# Substitutions in a minibinder against a DUF1877 domain-containing protein

The target is a DUF1877 domain-containing protein from Actinomycetes.

Target sequence: MHVAGQTEIAALFQASPVILRCMALTQQLARVSLRYLEVCREAARISPVGDPQWDPPADDTLDLDWAIWELLWFYRRMQPDARQIPVLQRAISGDSDSTVSFLNHSAVYDGFDAPPTLLTPAAVSQVAGELATMNIGPLLETLPAYREAGGFSRFIGDPRTYLVDHFTLLRRFYSAASKREMAVVTWVD

Starting minibinder: RRYSLRRTRRGRLVIYRDDDDTYLFIRAIRDGFIDAYDPRDGELRAFYLDDDGDLYEYEDFLEDFLR

Here is the predicted structure of the unmutated complex.
Amino acid sequence: MHVAGQTEIAALFQASPVILRCMALTQQLARVSLRYLEVCREAARISPVGDPQWDPPADDTLDLDWAIWELLWFYRRMQPDARQIPVLQRAISGDSDSTVSFLNHSAVYDGFDAPPTLLTPAAVSQVAGELATMNIGPLLETLPAYREAGGFSRFIGDPRTYLVDHFTLLRRFYSAASKREMAVVTWVD
Amino acid sequence: RRYSLRRTRRGRLVIYRDDDDTYLFIRAIRDGFIDAYDPRDGELRAFYLDDDGDLYEYEDFLEDFLR
Repeated sequence: MHVAGQTEIAALFQASPVILRCMALTQQLARVSLRYLEVCREAARISPVGDPQWDPPADDTLDLDWAIWELLWFYRRMQPDARQIPVLQRAISGDSDSTVSFLNHSAVYDGFDAPPTLLTPAAVSQVAGELATMNIGPLLETLPAYREAGGFSRFIGDPRTYLVDHFTLLRRFYSAASKREMAVVTWVD
Repeated sequence: RRYSLRRTRRGRLVIYRDDDDTYLFIRAIRDGFIDAYDPRDGELRAFYLDDDGDLYEYEDFLEDFLR
């Protein structure tokens, strides 16, 4: 890791929002078959430096930005007992003790936040079923009070649309993963 | 508190907080400000760069002034 130079920093403030978003770390999900995971495990085993050659197809990855983390903070502030909280957290952080040791590698991510975690196909099916029936509408009704308390401070655009769109993407991602009997790997990159 | 911008090995930007060795995750950069997520408490914090290239938390500045 190195400190960005002053000229580089000044250029970032002049860059377009699209370019700046490409430089941020965000929540990543990948849906993969167990066979693909075995290929990566074997690649890591035979590699002198443990490189798993992790490169899931783009159509099977999802960049959630920070939207589900924002949804979780919204829930925790406004409806701390909501049953939705553990489901959403599991969907982006995996199960306890589910880190994937052979993916904990610099070829996969920069080592920020927790190592990549795994949900098995059975766990994915459970999460998909819970997401399919999940209603975030009652939480969204509290959005004005949440913003009064400082939530979504300095947010450009409509936080409701931001949350709904990413929640919809998350639900669809898990539905397809469940139908295809895939595992899901989560990490920040 | 001391903050700096750091570029990761894979080319991403994070904000580093020196006193507790914590990396904050940049959500947006706009209008001279940087919004970043603090994983320690889940707060969204705002930062700005001064003319000398030093990074300051906007809310800390206002709180110190008011005290």

All structures and binding effects described here come from computation rather than measurement.

## Round 1: R6Y and R10D

Binder R6 lies against target M1 and V3, while R10, in a loop, hydrogen-bonds to target A107 and D110 and forms a salt bridge with D189. The variant is predicted to bind more weakly than the starting design, which remains the running best. Its placement is uncertain. An aspartate near the target's acidic D110 and D189 may be repelled, although R6Y could also contribute.

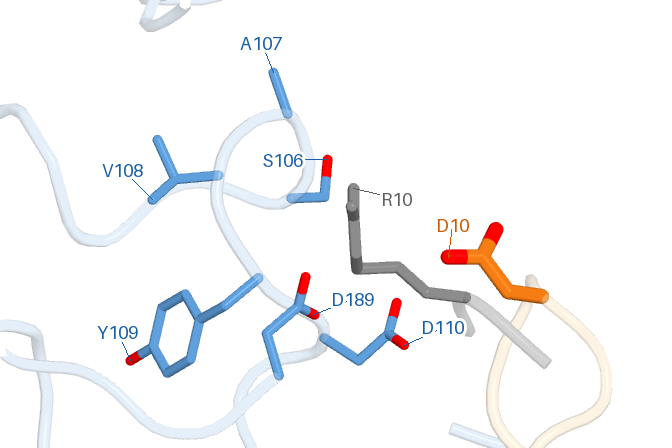
R10D near target D110 and D189, with the old side chain gray, the new one orange and target residues blue. These views use one predicted model apiece and draw its polar contacts as dashes; only those that persist from model to model count as bonds in the text.

## Round 2: D35R

D35, on the binder's fourth strand, forms a salt bridge with target R154. With arginine here, predicted binding is weaker, and no reliable arrangement emerges. The reversal probably turns an attraction into a repulsion.

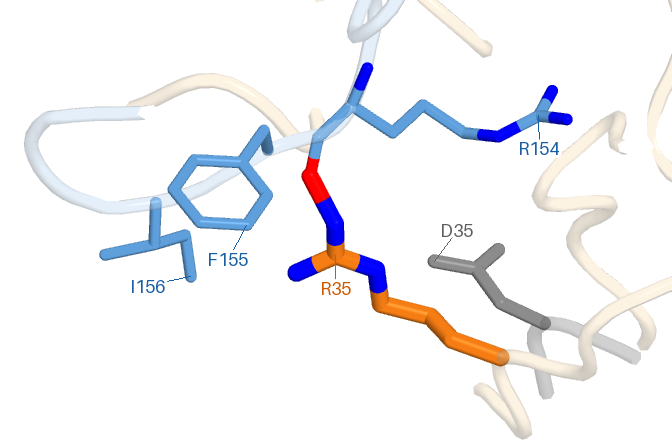
D35R beside target R154, F155 and I156.

## Round 3: A28Q

A28, on the binder's third strand, has no lasting contact with the target. The glutamine variant is predicted to bind more tightly and becomes the running best. Q28 touches target I156 and hydrogen-bonds to the backbone of R154, a bond that binder R30 gives up. Binder R12 also gains a salt bridge with target D189. Glutamine's length and amide group likely let it engage a loop that alanine cannot reach.

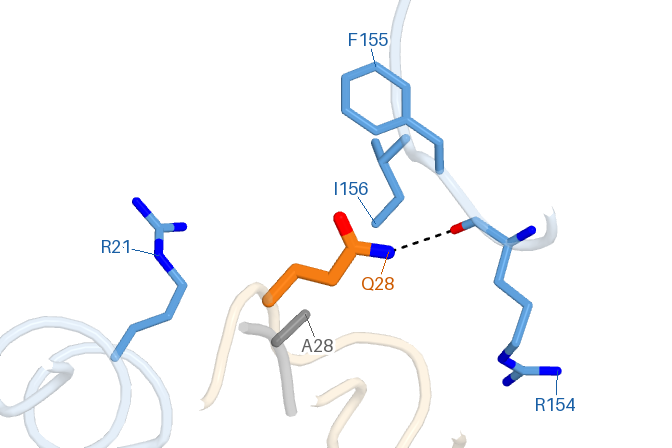
A28Q with target R21, R154, F155 and I156.

## Round 4: Y37L

On the fourth strand, binder Y37 touches target W66 and W73 and hydrogen-bonds to E70. Predicted binding is about the same with leucine, so the running best stands. L37 keeps both tryptophan contacts, while binder R27 picks up target W66 and a salt bridge with E70, perhaps offsetting the lost hydrogen bond.

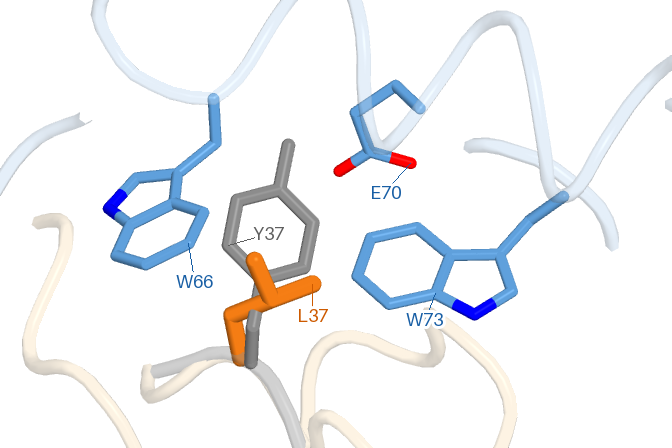
Y37L among target W66, E70 and W73.

## Round 5: R10K

Binder R10 rests against target Y109 and D110, bonds to D110 through its own backbone and pairs with D189. The lysine variant is predicted to bind about as tightly and is not carried forward. K10 preserves these contacts, suggesting that either long, positive side chain serves.

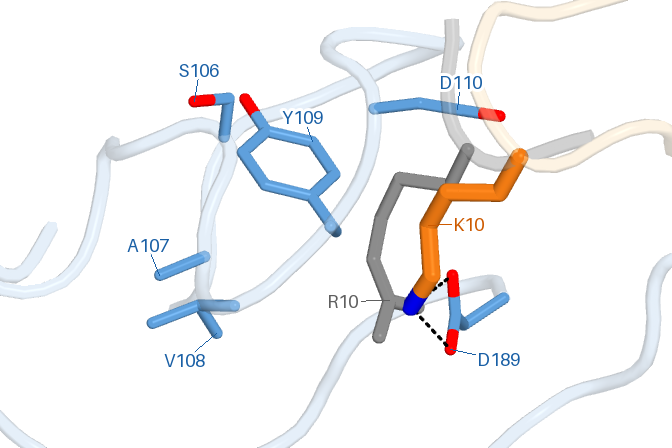
R10K near target Y109, D110 and D189.

## Round 6: D35R

This substitution now enters the design carrying Q28, where binder D35 lies against target R154 in a salt bridge. The result is predicted to bind more weakly than the running best. Its contacts cannot be assigned reliably, but like charges again offer a plausible explanation.

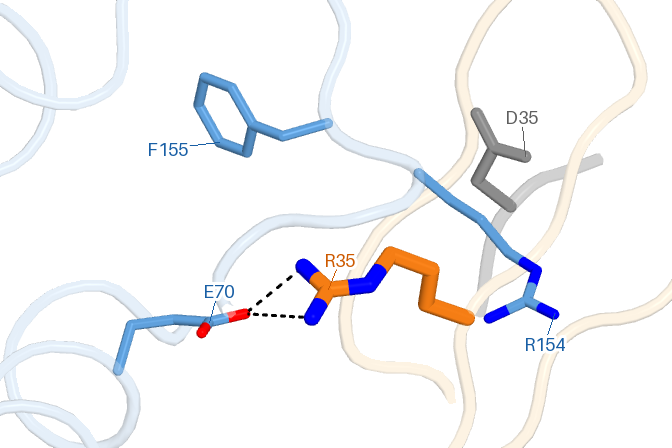
D35R with target E70, R154 and F155.

## Round 7: D35Y and L44F

Binder D35 pairs with target R154, and L44, on the fifth strand, only grazes target S153, R154 and F155. Together the substitutions weaken predicted binding and leave the binder's position unclear. Loss of the salt bridge would fit the D35R results, though this round cannot separate the two changes.

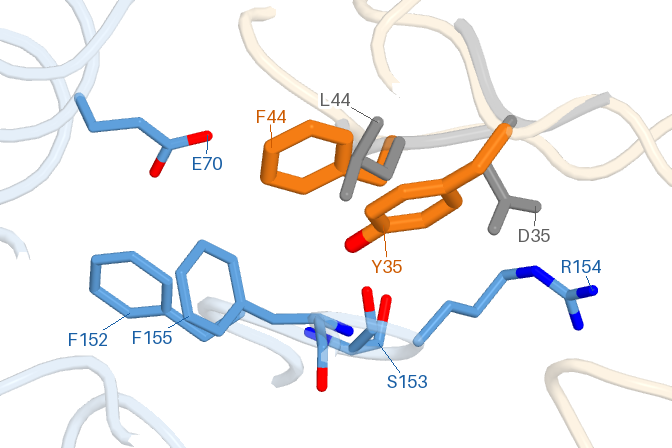
L44F and D35Y near target E70, R154 and F155, with the variant laid onto the earlier design's pose.

## Round 8: R10V and R12Y

Binder R10 and R12 both form salt bridges with target D189, and R12, on the second strand, also touches target M23 and L25. This variant is predicted to bind far more weakly. It has no dependable placement, probably because neither new residue complements the target's negative charge. The share of each substitution is unknown.

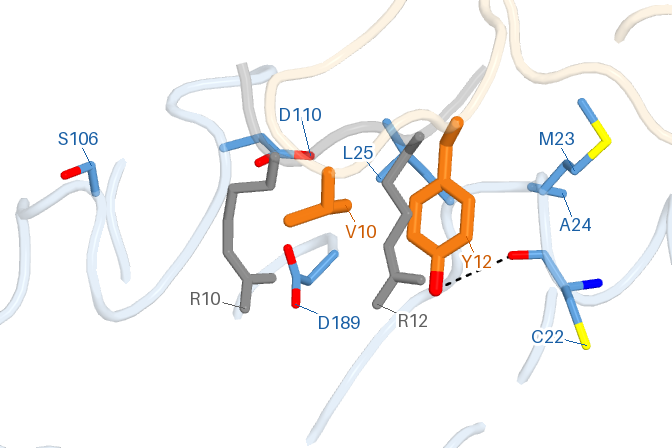
R12Y and R10V near target M23, L25, D110 and D189.

## Round 9: D54H

D54, on the binder's sixth strand, makes no persistent target contact. Predicted binding is essentially unchanged, and the running best keeps its aspartate. Histidine also stays clear of the target, which likely explains the indifference.

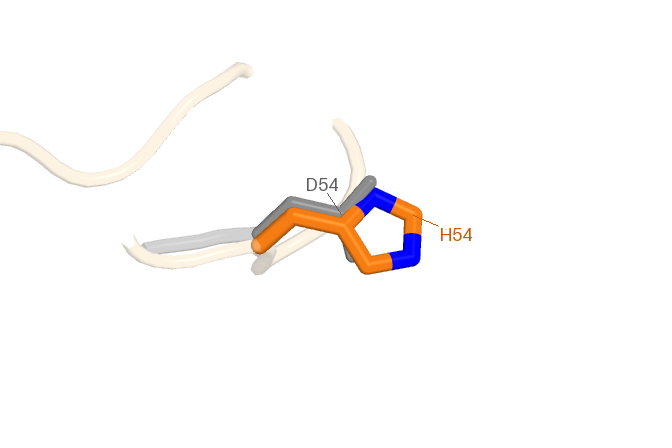
D54H, with the old binder laid onto the new pose and no target residue close enough to draw.

## Round 10: G42I

Binder G42, on the fifth strand, just brushes target W73. Isoleucine leaves predicted binding about level and is not retained. I42 settles against W73, and binder R27 gains a salt bridge with target E70. However, binder Y37 loses its contacts with E70 and D35 lies less closely against target R154, so gains and losses may cancel.

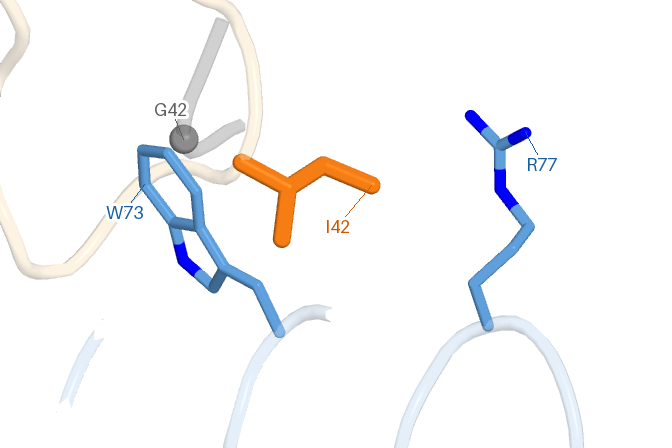
G42I beside target W73 and R77.

## Round 11: R27E and Q28M

On the third strand, binder R27 forms a salt bridge with target D65, while Q28 touches target I156 and bonds to the R154 backbone. The variant is predicted to bind more weakly, and its geometry is unresolved. Glutamate may be repelled by target D65 and E70, and methionine lacks glutamine's hydrogen-bonding amide. Either change could be responsible.

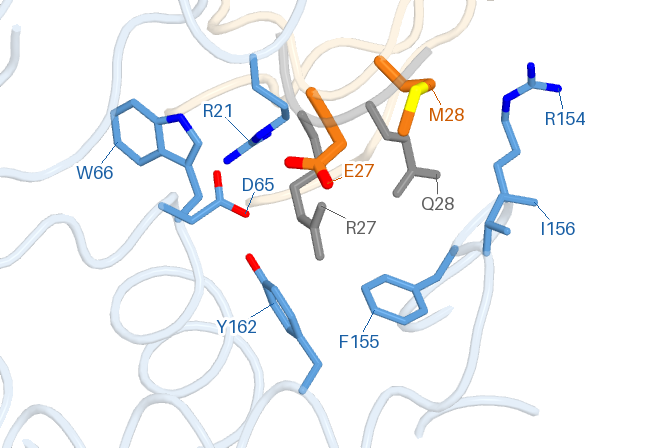
R27E and Q28M with target D65, W66, R154 and I156.

## Round 12: R6E and L13R

Binder R6 touches target M1 and V3. L13, on the binder's second strand, lies against target M23, and their backbones share a hydrogen bond. Weaker binding is predicted for the pair, without a trustworthy view of the new contacts. Placing a charge against nonpolar M23 may be costly, but L13R is not tested alone.

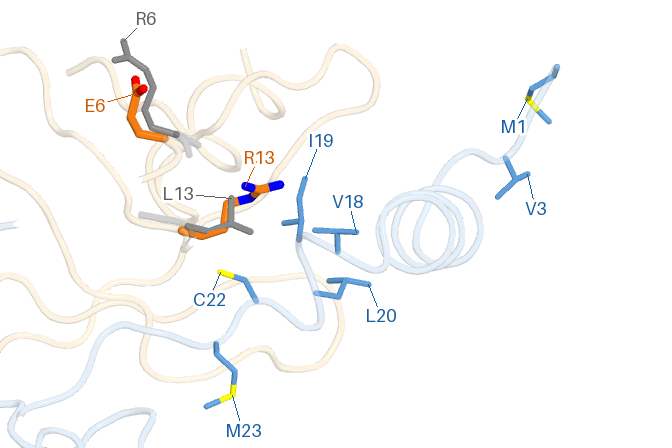
L13R and R6E near target M1, V3, L20 and M23.

## Round 13: T8N

On the first strand, binder T8 hydrogen-bonds to target D110 and touches M1 and F112. With asparagine, the design is predicted to bind more weakly and cannot be positioned with certainty. Threonine offers both a hydroxyl and a methyl group, which may suit this partly polar, partly nonpolar site better than an amide does.

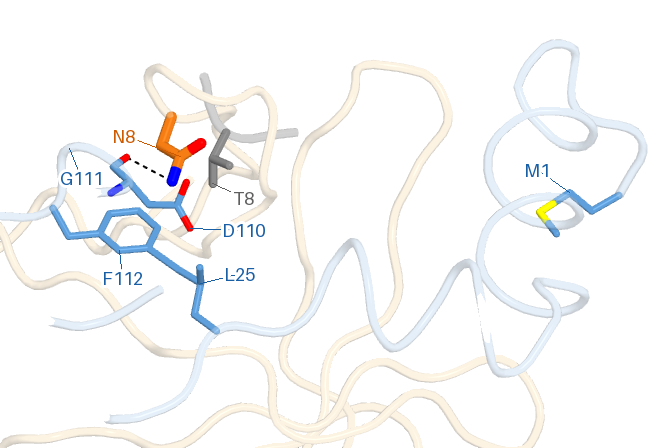
T8N among target M1, D110 and F112.

## Round 14: R6E and L44F

Binder R6, on the first strand, contacts target M1 and V3, while L44 only skims the target loop from S153 to F155. This combination is predicted to bind far more tightly and becomes the running best.

E6 touches target H2 and V3, and F44 meets target E70, F155 and Y162. Binder I26 gains a backbone hydrogen bond with target L25, and R27 settles against target D65 and W66. Meanwhile, binder Q28 loses its bond to target R154, and both Q28 and R30 leave I156. The ring of F44 plausibly fills an aromatic site better than leucine, but neither substitution can be credited alone. Both appeared in earlier weakened variants, which casts suspicion on their partners there, D35Y and L13R.

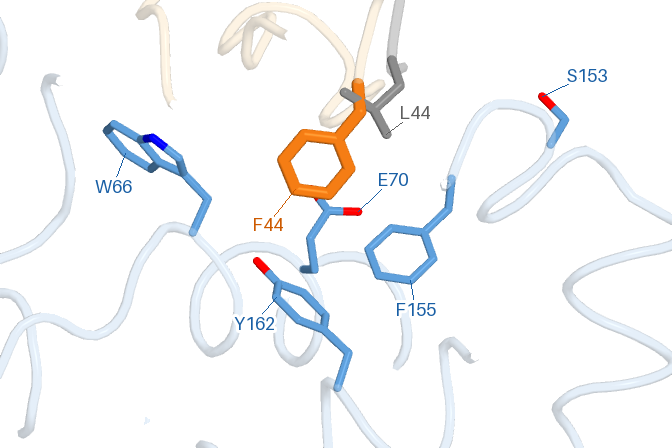
L44F among target W66, E70, F155 and Y162.

## Round 15: F33W and Y37L

On the fourth strand, binder F33 now touches target I156, and Y37 touches target W66 and W69. Predicted binding becomes far weaker, and both substitutions are dropped. W33 makes only slight contact with target F13, and L37 retains just W66. Despite some new packing along the binder's third strand, its bonds from R12 to target C22, I26 to L25 and R27 to D65 disappear. The earlier neutrality of Y37L points toward F33W, although tyrosine may matter more in this changed interface.

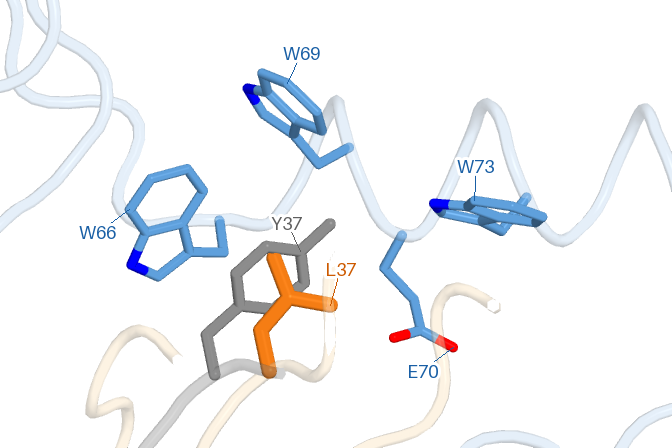
Y37L with target W66, W69, E70 and W73.

## Round 16: R12E

Binder R12 hydrogen-bonds to the backbone of target C22 and A24, lies along M23 and L25, and pairs with D189. The glutamate variant is predicted to bind far more weakly, with no well-defined placement. Its carboxylate cannot donate hydrogen bonds and is probably repelled by D189, consistent with round 8, where this arginine was also removed.

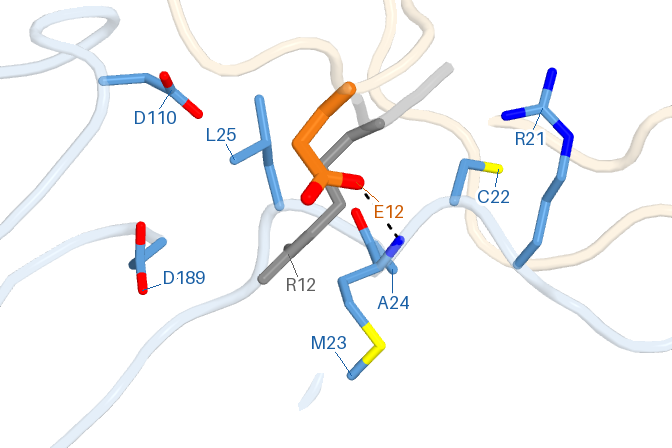
R12E near target C22, A24, L25 and D189.

## Round 17: I29Y

I29, on the binder's third strand, touches target L20. With tyrosine, the design is predicted to bind more tightly and becomes the running best. Y29 reaches target F13 as well as L20, and the binder shifts. Its R27 gains a salt bridge with target E70, contact with F155 and a hydrogen bond to Y162, while its first strand loses contact with target V3 and backbone bonds to H2 and A4. Broader coverage of the nonpolar patch is a likely benefit, though the shift may contribute too.

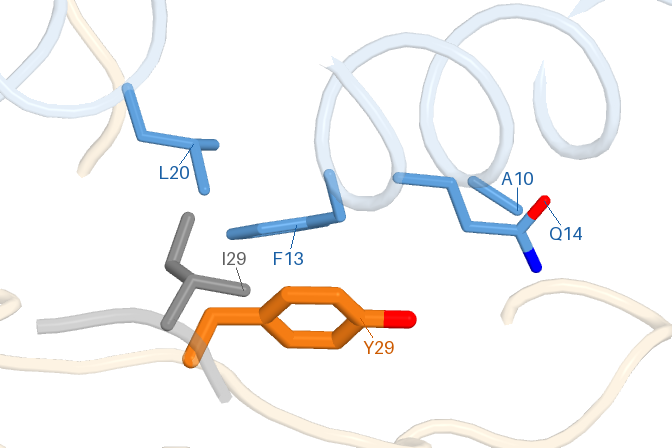
I29Y near target F13 and L20, with the old binder laid onto the new pose.

## The design with R6E, A28Q, I29Y and L44F

The best design overall carries these four substitutions. It is predicted to bind far more tightly than the starting minibinder, and its interface is modelled with confidence.

Final sequence: RRYSLERTRRGRLVIYRDDDDTYLFIRQYRDGFIDAYDPRDGEFRAFYLDDDGDLYEYEDFLEDFLR

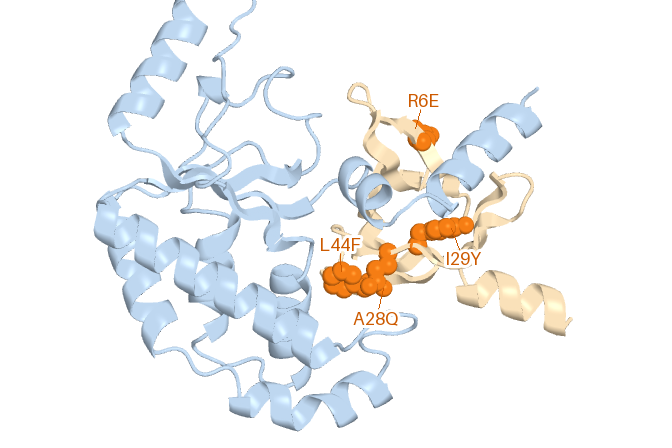
The whole final complex, with the target pale blue, the binder pale orange and side chains that differ from the start as orange spheres.

## What this target wants from a binder

The predictions favor matching the target's charges locally. Its acidic D110 and D189 suit arginine at binder position 12, arginine or lysine at 10, and threonine rather than asparagine at 8. Target R154 favors aspartate at 35, although that salt bridge is absent from the final model. Arginine at 27 complements target D65 and E70, and glutamine at 28 reaches the backbone around target R154 and I156.

The nonpolar patches appear to favor rings: tyrosine at binder position 29 against target F13 and L20, and phenylalanine at 44, favored together with E6, against target W66 and W69 in the final model. Binder L13 and Y37 add further packing.

The predictions disfavor charge reversal at binder positions 12 and 35. Paired substitutions also argue, less certainly, against acids at 10 and 27, arginine at 13 and tryptophan at 33. Isoleucine at 42 and histidine at the remote position 54 bring no predicted gain.